Mutating a minibinder against a Streptomyces Nudix hydrolase domain-containing protein

Target: MRRRVSAYAVVTRRDALLLTRLSAASPVFTPGLWHLPGGGIDPGEQPVEALARELAEETGLTLTGARLLDARTYAARRNGIDWHLVGLFYAVEVAPGTPVVVEAEGSTAAVAWRPRSGLTGAELSPAAADALTLLAHPAR

Starting binder: GSEEADARVREEFGDEFETFRELTRYAVRIRLEFYQAGNLRAVEIVLHTLFPEEGDREVVRRALAPAVREAAAARRRAGQ

Predicted complex (target, then binder):
Amino acid sequence: MRRRVSAYAVVTRRDALLLTRLSAASPVFTPGLWHLPGGGIDPGEQPVEALARELAEETGLTLTGARLLDARTYAARRNGIDWHLVGLFYAVEVAPGTPVVVEAEGSTAAVAWRPRSGLTGAELSPAAADALTLLAHPAR
Amino acid sequence: GSEEADARVREEFGDEFETFRELTRYAVRIRLEFYQAGNLRAVEIVLHTLFPEEGDREVVRRALAPAVREAAAARRRAGQ
């Protein structure tokens, strides 16, 4: 059993959500699924620091603001490893720019603004599916 | 004791943390934003994920107590 705390960025533009497609290098969730920008919080980082670093690495975008939305837990199994992780979901603001994959050999194969109406649960990681739920049913 | 807690940490986090103290510092540092926002549910979710053993969680809650007291005071100021 491996344990991790990850911070995930929920970045919206009109009706689109910023998503990253997982590459074969993904350690936790199935390659090919659309996932959220973000990742594990390194020792010595606060969640917002991890979000800024991961956004830059995965999408090339600059974080300008963040607010905690929710915390959820996930269990996953990949390559014989069982994972138990916390996803911390943040509403994130970004500076203007076009998202691009920065690290060619990283866990991100693609990045795109995806219209929310065109997304199906089968193509999403559990965390990305939860982000859609949070956007549809904001906490009161 | 503390040797047993360190062994649990190495088993679950060995490539990132070697001691219970290191993992506790990580947990405390992550939580600063949660306390400012008053989101104590997120605090407990993180504690249960990082520290599966109840005794370990009790030690960590003591380390978090200053931030918890600050959050409670802020809610009292807002709750009138």
């Amino acid at each position: 059993m491996r344990r991790r705390v990850s911070a995930y960025a929920v970045v919206t533009r009109r009706d689109a959500l910023l998503l990253t497609r997982l590459s074969a290098a993904s350690p936790v969730f199935t390659p090919g699924l659309w996932h959220l920008p973000g990742g594990g919080i390194d020792p010595g980082e606060q969640p917002v620091e991890a979000l800024a670093r991961e956004l830059a690495e995965e999408t090339g975008l600059t974080l300008t603001g963040a607010r905690l939305l929710d915390a959820r837990t996930y269990a996953a199994r990949r390559n014989g490893i069982d994972w138990h992780l916390v996803g911390l979901f943040y509403a994130v603001e970004v500076a203007p720019g076009t998202p691009v994959v920065v690290e060619a050999e990283g866990s991100t194969a693609a990045v795109a603004w995806r219209p929310r109406s065109g997304l199906t649960g089968a193509e999403l990681s559990p965390a990305a599916a939860d982000a859609l739920t949070l956007l549809a049913h904001p906490a009161r | 004791g503390s040797e047993e807690a360190d062994a649990r940490v190495r088993e679950e986090f060995g490539d990132e943390f070697e001691t219970f103290r290191e993992l506790t510092r990580y947990a405390v540092r992550i939580r600063l934003e949660f306390y400012q926002a008053g989101n104590l549910r997120a605090v407990e979710i993180v504690l249960h994920t990082l520290f599966p053993e109840e005794g370990d969680r009790e030690v960590v809650r003591r380390a978090l107590a200053p931030a918890v007291r600050e959050a409670a005071a802020a809610r009292r100021r807002a709750g009138q």

All structures and binding outcomes here are computer predictions, not measurements.

Variant 1. Here's the takeaway for binder mutations D15N and N39F: predicted binding deteriorates sharply from the starting design, our first baseline. Both positions are in loops. D15 has no stable contact, while N39 rests against target L68. Phenylalanine may be too bulky there, but the variant cannot be placed reliably on the target, so that is a guess.

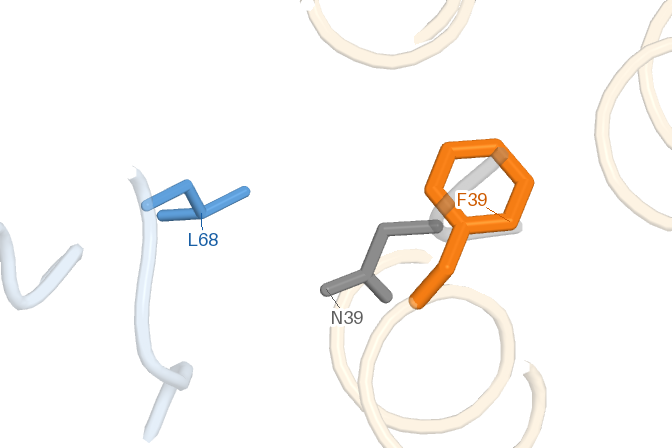
N39F beside target L68, with the old side chain gray, the new one orange and target residues blue. Throughout, dashed lines are the polar contacts of just the one model drawn; the discussion ignores those that don't recur across predictions.

Variant 2. So, Y26M with E33A, both in helix 2, versus the baseline: the variant is predicted to bind far more weakly, with no dependable pose. Y26 lies across target I41, D42 and P43 and hydrogen-bonds to the I41 backbone, while E33 hydrogen-bonds to target Y90. Neither replacement has the polar group to do the same.

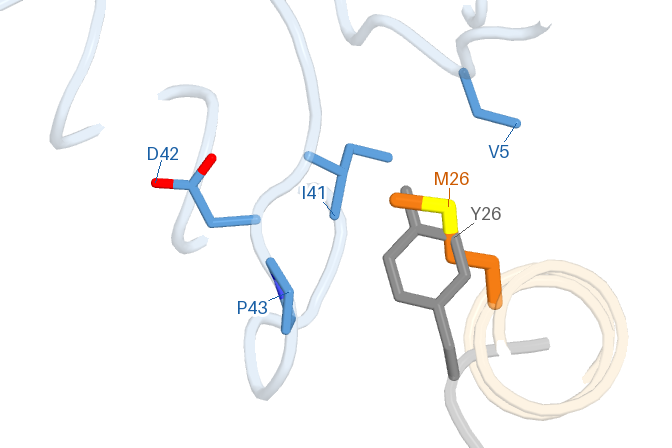
Y26M with target I41, D42 and P43.

Variant 3. With E12H in helix 1 and F34I in helix 2, affinity is estimated to be higher than the baseline's. H12 gives up a salt bridge to target R3, but packs against it, pairs with it backbone to backbone and hydrogen-bonds to the target M1 backbone. I34 keeps phenylalanine's hydrophobic contacts with target L68 and L88, and binder E33 gains a bond to the target V48 backbone. Either mutation could be responsible, and both carry forward.

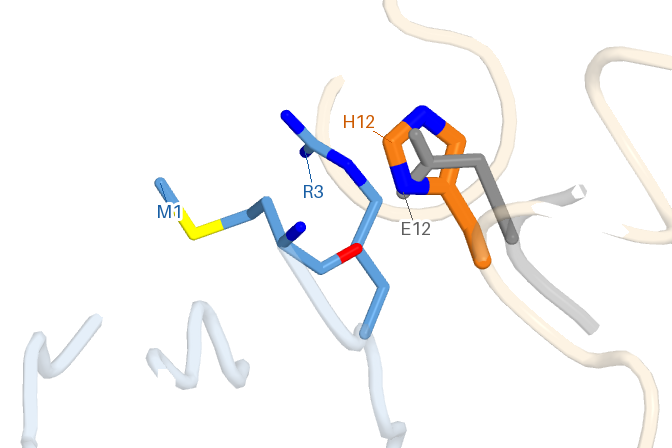
E12H with target M1 and R3.

Variant 4. Swapped into the baseline, E16K and E33F severely impair predicted binding, leaving no credible pose. Loop residue E16 only grazes target P43, so I suspect position 33, where phenylalanine cannot reproduce the hydrogen bond to target V48.

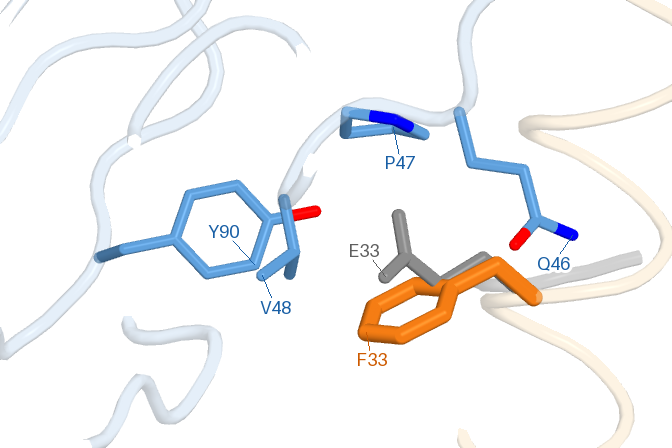
E33F overlaid on the baseline pose, near target P47, V48 and Y90.

Variant 5. Computed affinity after E11V and E33L stands far below the baseline's. Position 11, in helix 1, only brushes the target's N-terminus either way. L33 touches target Q46 and P47 but makes no hydrogen bond, and binder R29 loses its bonds to target G44 and E49. Greasy contact seems a poor substitute for this polar network.

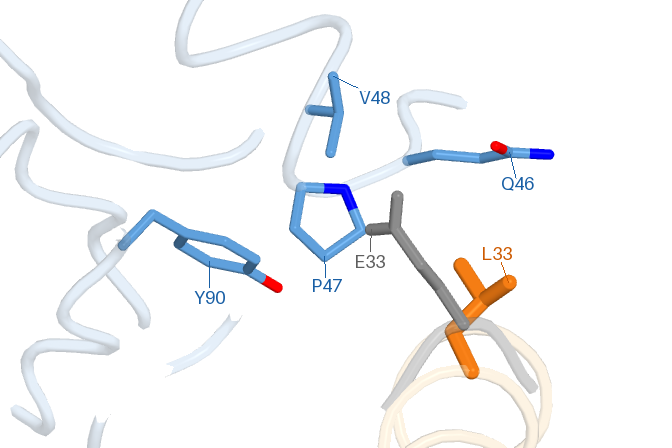
E33L with target Q46, P47, V48 and Y90.

Variant 6. With E16L and Y26I, the binder is expected to hold the target much less firmly, and no clear pose emerges. Position 16 is peripheral, so the likelier cause is isoleucine lacking tyrosine's reach and hydroxyl at the target's I41–P43 loop.

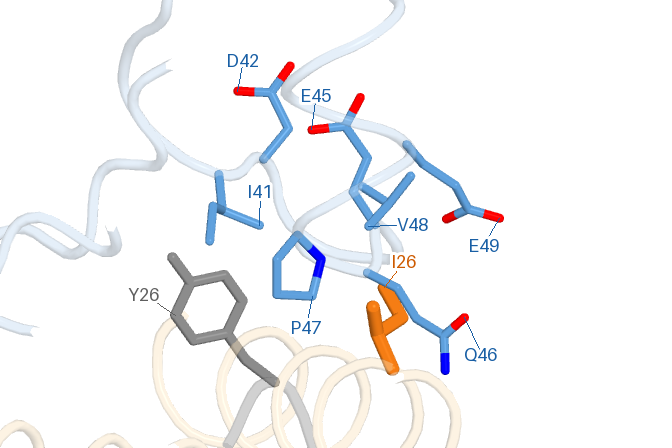
Y26I overlaid on the baseline pose, near target I41 and D42.

Variant 7. The takeaway for I34T and R41N: modelled binding collapses, along with the pose. Threonine puts a polar group against target L68 and L88, and asparagine removes the charge behind helix 3's salt bridge to target D70. Either could be costly.

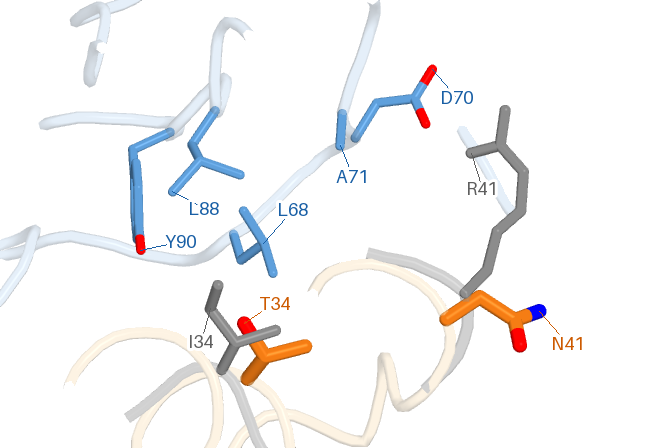
I34T and R41N overlaid on the baseline pose, near target L68, D70 and L88.

Variant 8. F17H with A42V versus the baseline: the variant is predicted to bind much more weakly and finds no settled position. Loop residue F17 stacks on target P43, which the more polar histidine may do less well. A42, in helix 3, just reaches target L68 and A71, and there may be no room for valine.

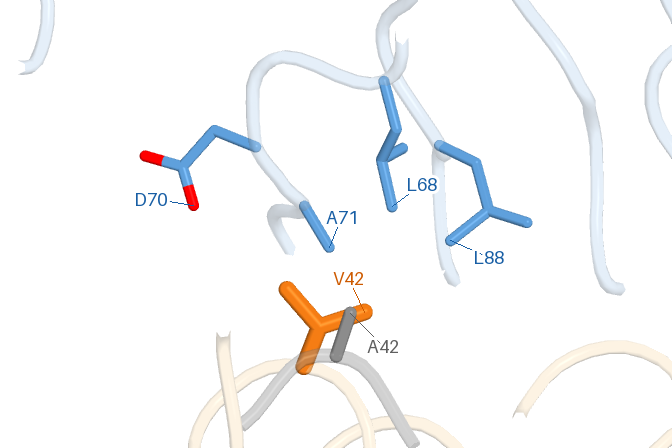
A42V with target L68 and A71.

Variant 9. With E16Q and A37Q, estimated affinity is higher than the baseline's. Q16 still only skims the target loop around P43. In helix 2, A37 simply touches target L68, whereas the longer Q37 also reaches R67 and hydrogen-bonds to the L68 backbone. That bond plausibly explains the gain, even though binder E33 loses its bond to target V48, but the mutations are not tested separately. Both join the baseline.

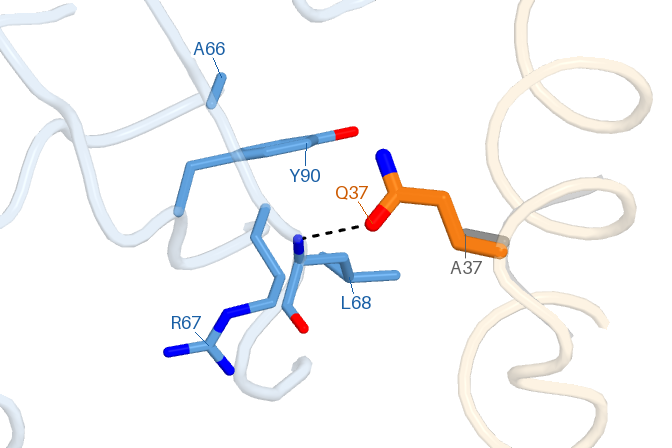
A37Q with target R67 and L68.

Variant 10. Swapping in F17Y and T49Y badly impairs predicted binding, with no trustworthy pose. T49, in helix 3, sits against target H84 and V86 while its backbone bonds to target R3. Tyrosine may overfill that spot, though the new hydroxyl at binder position 17, near target P43, could also matter.

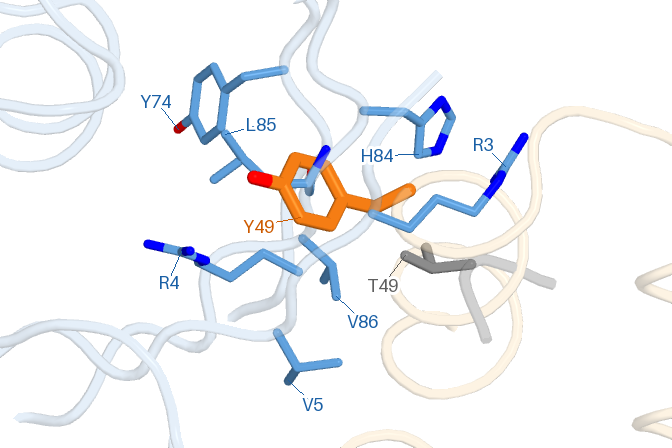
T49Y overlaid on the baseline pose, near target R3, H84 and V86.

Variant 11. Predicted affinity after I30A and L50I falls far below the baseline's, and the pose is uncertain. I30, in helix 2, covers target V5, I41 and P47, and L50, in helix 3, meets V5 too. Cutting one back and reshaping the other probably loosens this shared hydrophobic patch.

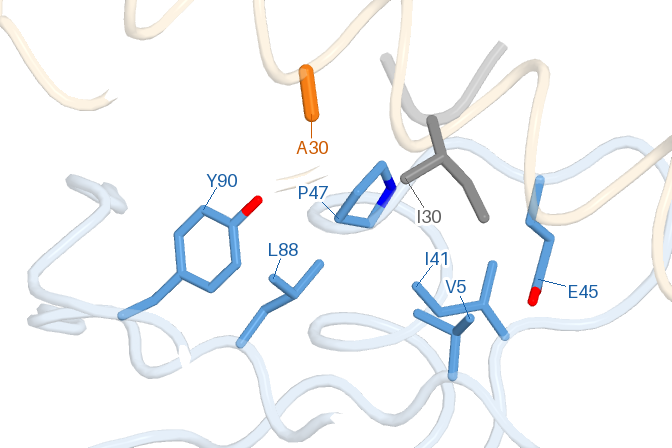
I30A overlaid on the baseline pose, near target V5, I41 and P47.

Variant 12. With E33G and N39L, the modelled grip is much weaker, with no reliable placement. Glycine removes the hydrogen bond to target Y90 and tends to destabilize helices. Leucine looks reasonable beside target L68, but its own effect cannot be separated out.

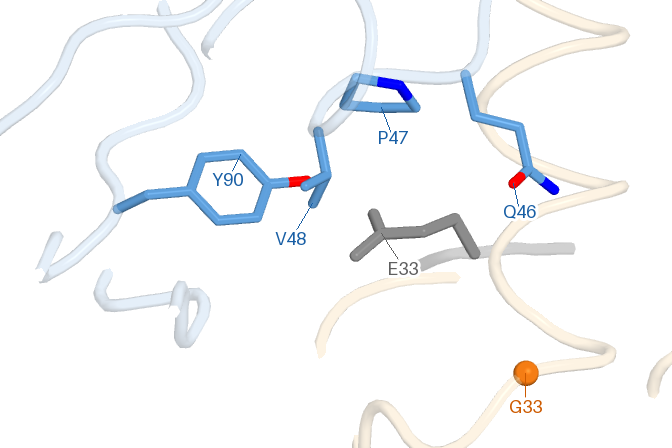
E33G overlaid on the baseline pose, near target P47 and Y90.

Variant 13. The takeaway for D15E and I30V: predicted binding holds steady. E15 drops the salt bridge that D15 makes with target R2 in this baseline, and V30 keeps target I41 while losing V5 and P47. Those contacts appear dispensable, although binder R29 newly packing on target E45 may compensate. Neither mutation is kept.

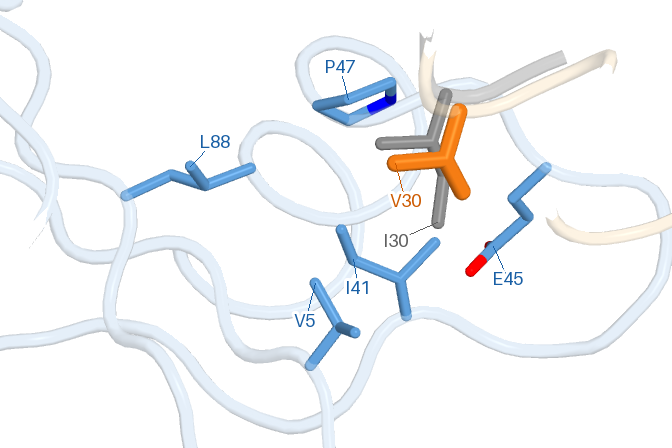
I30V with target V5, I41 and P47.

Variant 14. Y26K with E33I versus the baseline: the variant is expected to bind far more weakly, with no convincing pose. Lysine offers no flat ring to the target's I41–P43 loop, and isoleucine cannot hydrogen-bond to target Y90. This fits the earlier losses at both positions.

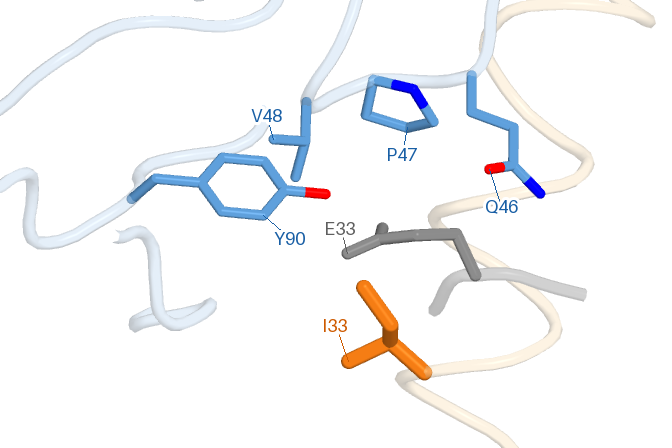
E33I overlaid on the baseline pose, near target P47 and Y90.

Variant 15. With R31L and T49V, affinity is estimated to be much higher than the baseline's. Position 31, in helix 2, has no lasting target contact before or after. V49 swaps threonine's hydroxyl for a methyl, keeps the backbone bond to target R3 and adds target L85 to its H84 and V86 contacts. Binder H12, R29 and E33 also gain hydrogen bonds, to target R3, Q46 and V48 respectively. A nonpolar residue of the same size probably suits this strand surface better, though L31 could help indirectly. Both mutations carry forward.

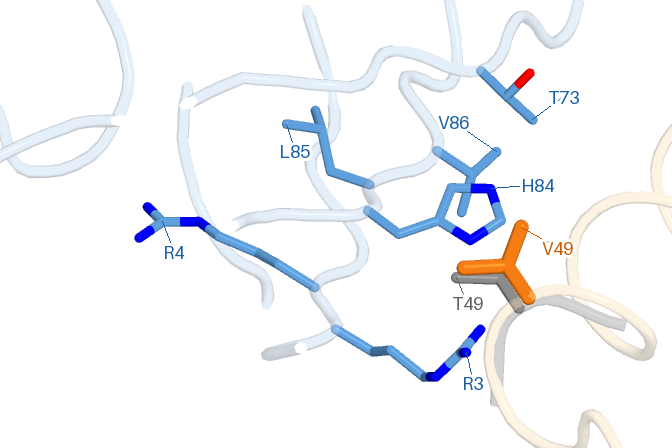
T49V with target R3, H84, L85 and V86.

Variant 16. Introduced into the baseline, Y26L and I30M strongly impair computed binding. L26 loses the hydrogen bond and hardly reaches target I41, while M30 leaves target V5, I41 and P47 for L88. Binder H12 and R29 lose hydrogen bonds too. Helix 2 seems to lose its hold on the target loop.

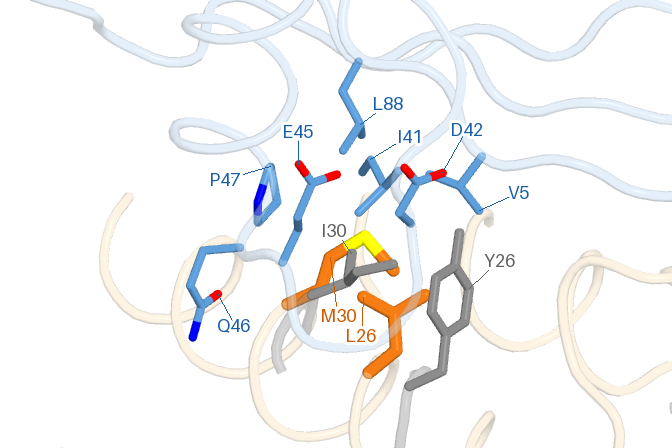
Y26L and I30M with target V5, I41, P47 and L88.

Variant 17. Predicted affinity after F13M and E33D stands about level with the baseline's. M13, in helix 1, packs on target R3 as phenylalanine does. The shorter D33 loses target Q46 and V48 but retains P47 and the hydrogen bond to Y90. It is the only replacement at 33 that keeps a carboxylate and the only one tolerated, which suggests that this group matters more than length. The baseline stays.

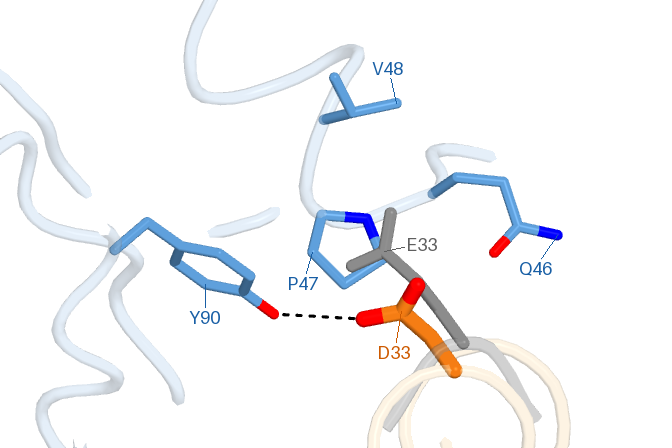
E33D with target P47, V48 and Y90.

Variant 18. With R29K and L32F, both in helix 2, the binder is predicted to hold the target about as firmly. K29 lies along target G44, E45 and Q46 without arginine's hydrogen bonds, and F32 loses leucine's faint contact with Q46. The contacts don't explain why the lost bonds cost so little. Neither mutation is adopted.

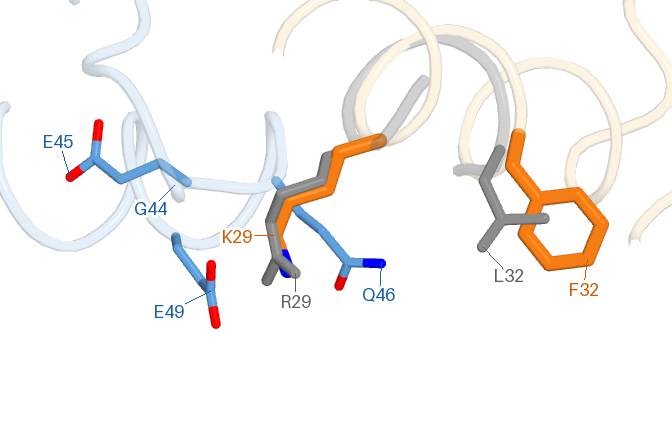
R29K and L32F with target G44, E45 and Q46.

The best design is variant 15, carrying E12H, E16Q, R31L, F34I, A37Q and T49V. It is predicted to bind far better than the start.

Final binder: GSEEADARVREHFGDQFETFRELTRYAVRILLEIYQQGNLRAVEIVLHVLFPEEGDREVVRRALAPAVREAAAARRRAGQ

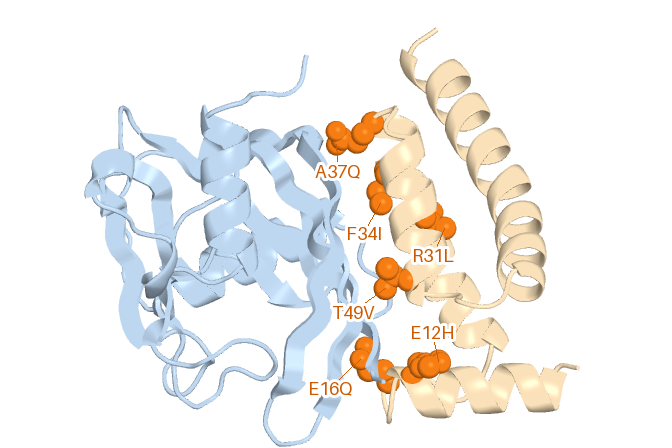
The final complex, with the target pale blue, the binder pale orange and the mutated side chains as orange spheres.

So what does this target want? With the caveat that every mutation comes paired, the predictions favor tyrosine at binder position 26 against target I41–P43, and a carboxylate at 33 facing target Y90. They favor compact hydrophobic side chains between the polar anchors: isoleucine or valine at 30 by target I41, isoleucine at 34 on target L68 and L88, and valine at 49 on target H84–V86. At the edges, the preferred design uses H12 and Q37 to hydrogen-bond to the target backbone, and retains F17 on target P43 and R41 opposite target D70.

Binder positions 13, 15, 29 and 32 look more forgiving. The predictions argue against replacing Y26 or removing the acid at 33, and more tentatively against alanine or methionine at 30, threonine at 34, large hydrophobic residues at 39 and a bulky ring at 49.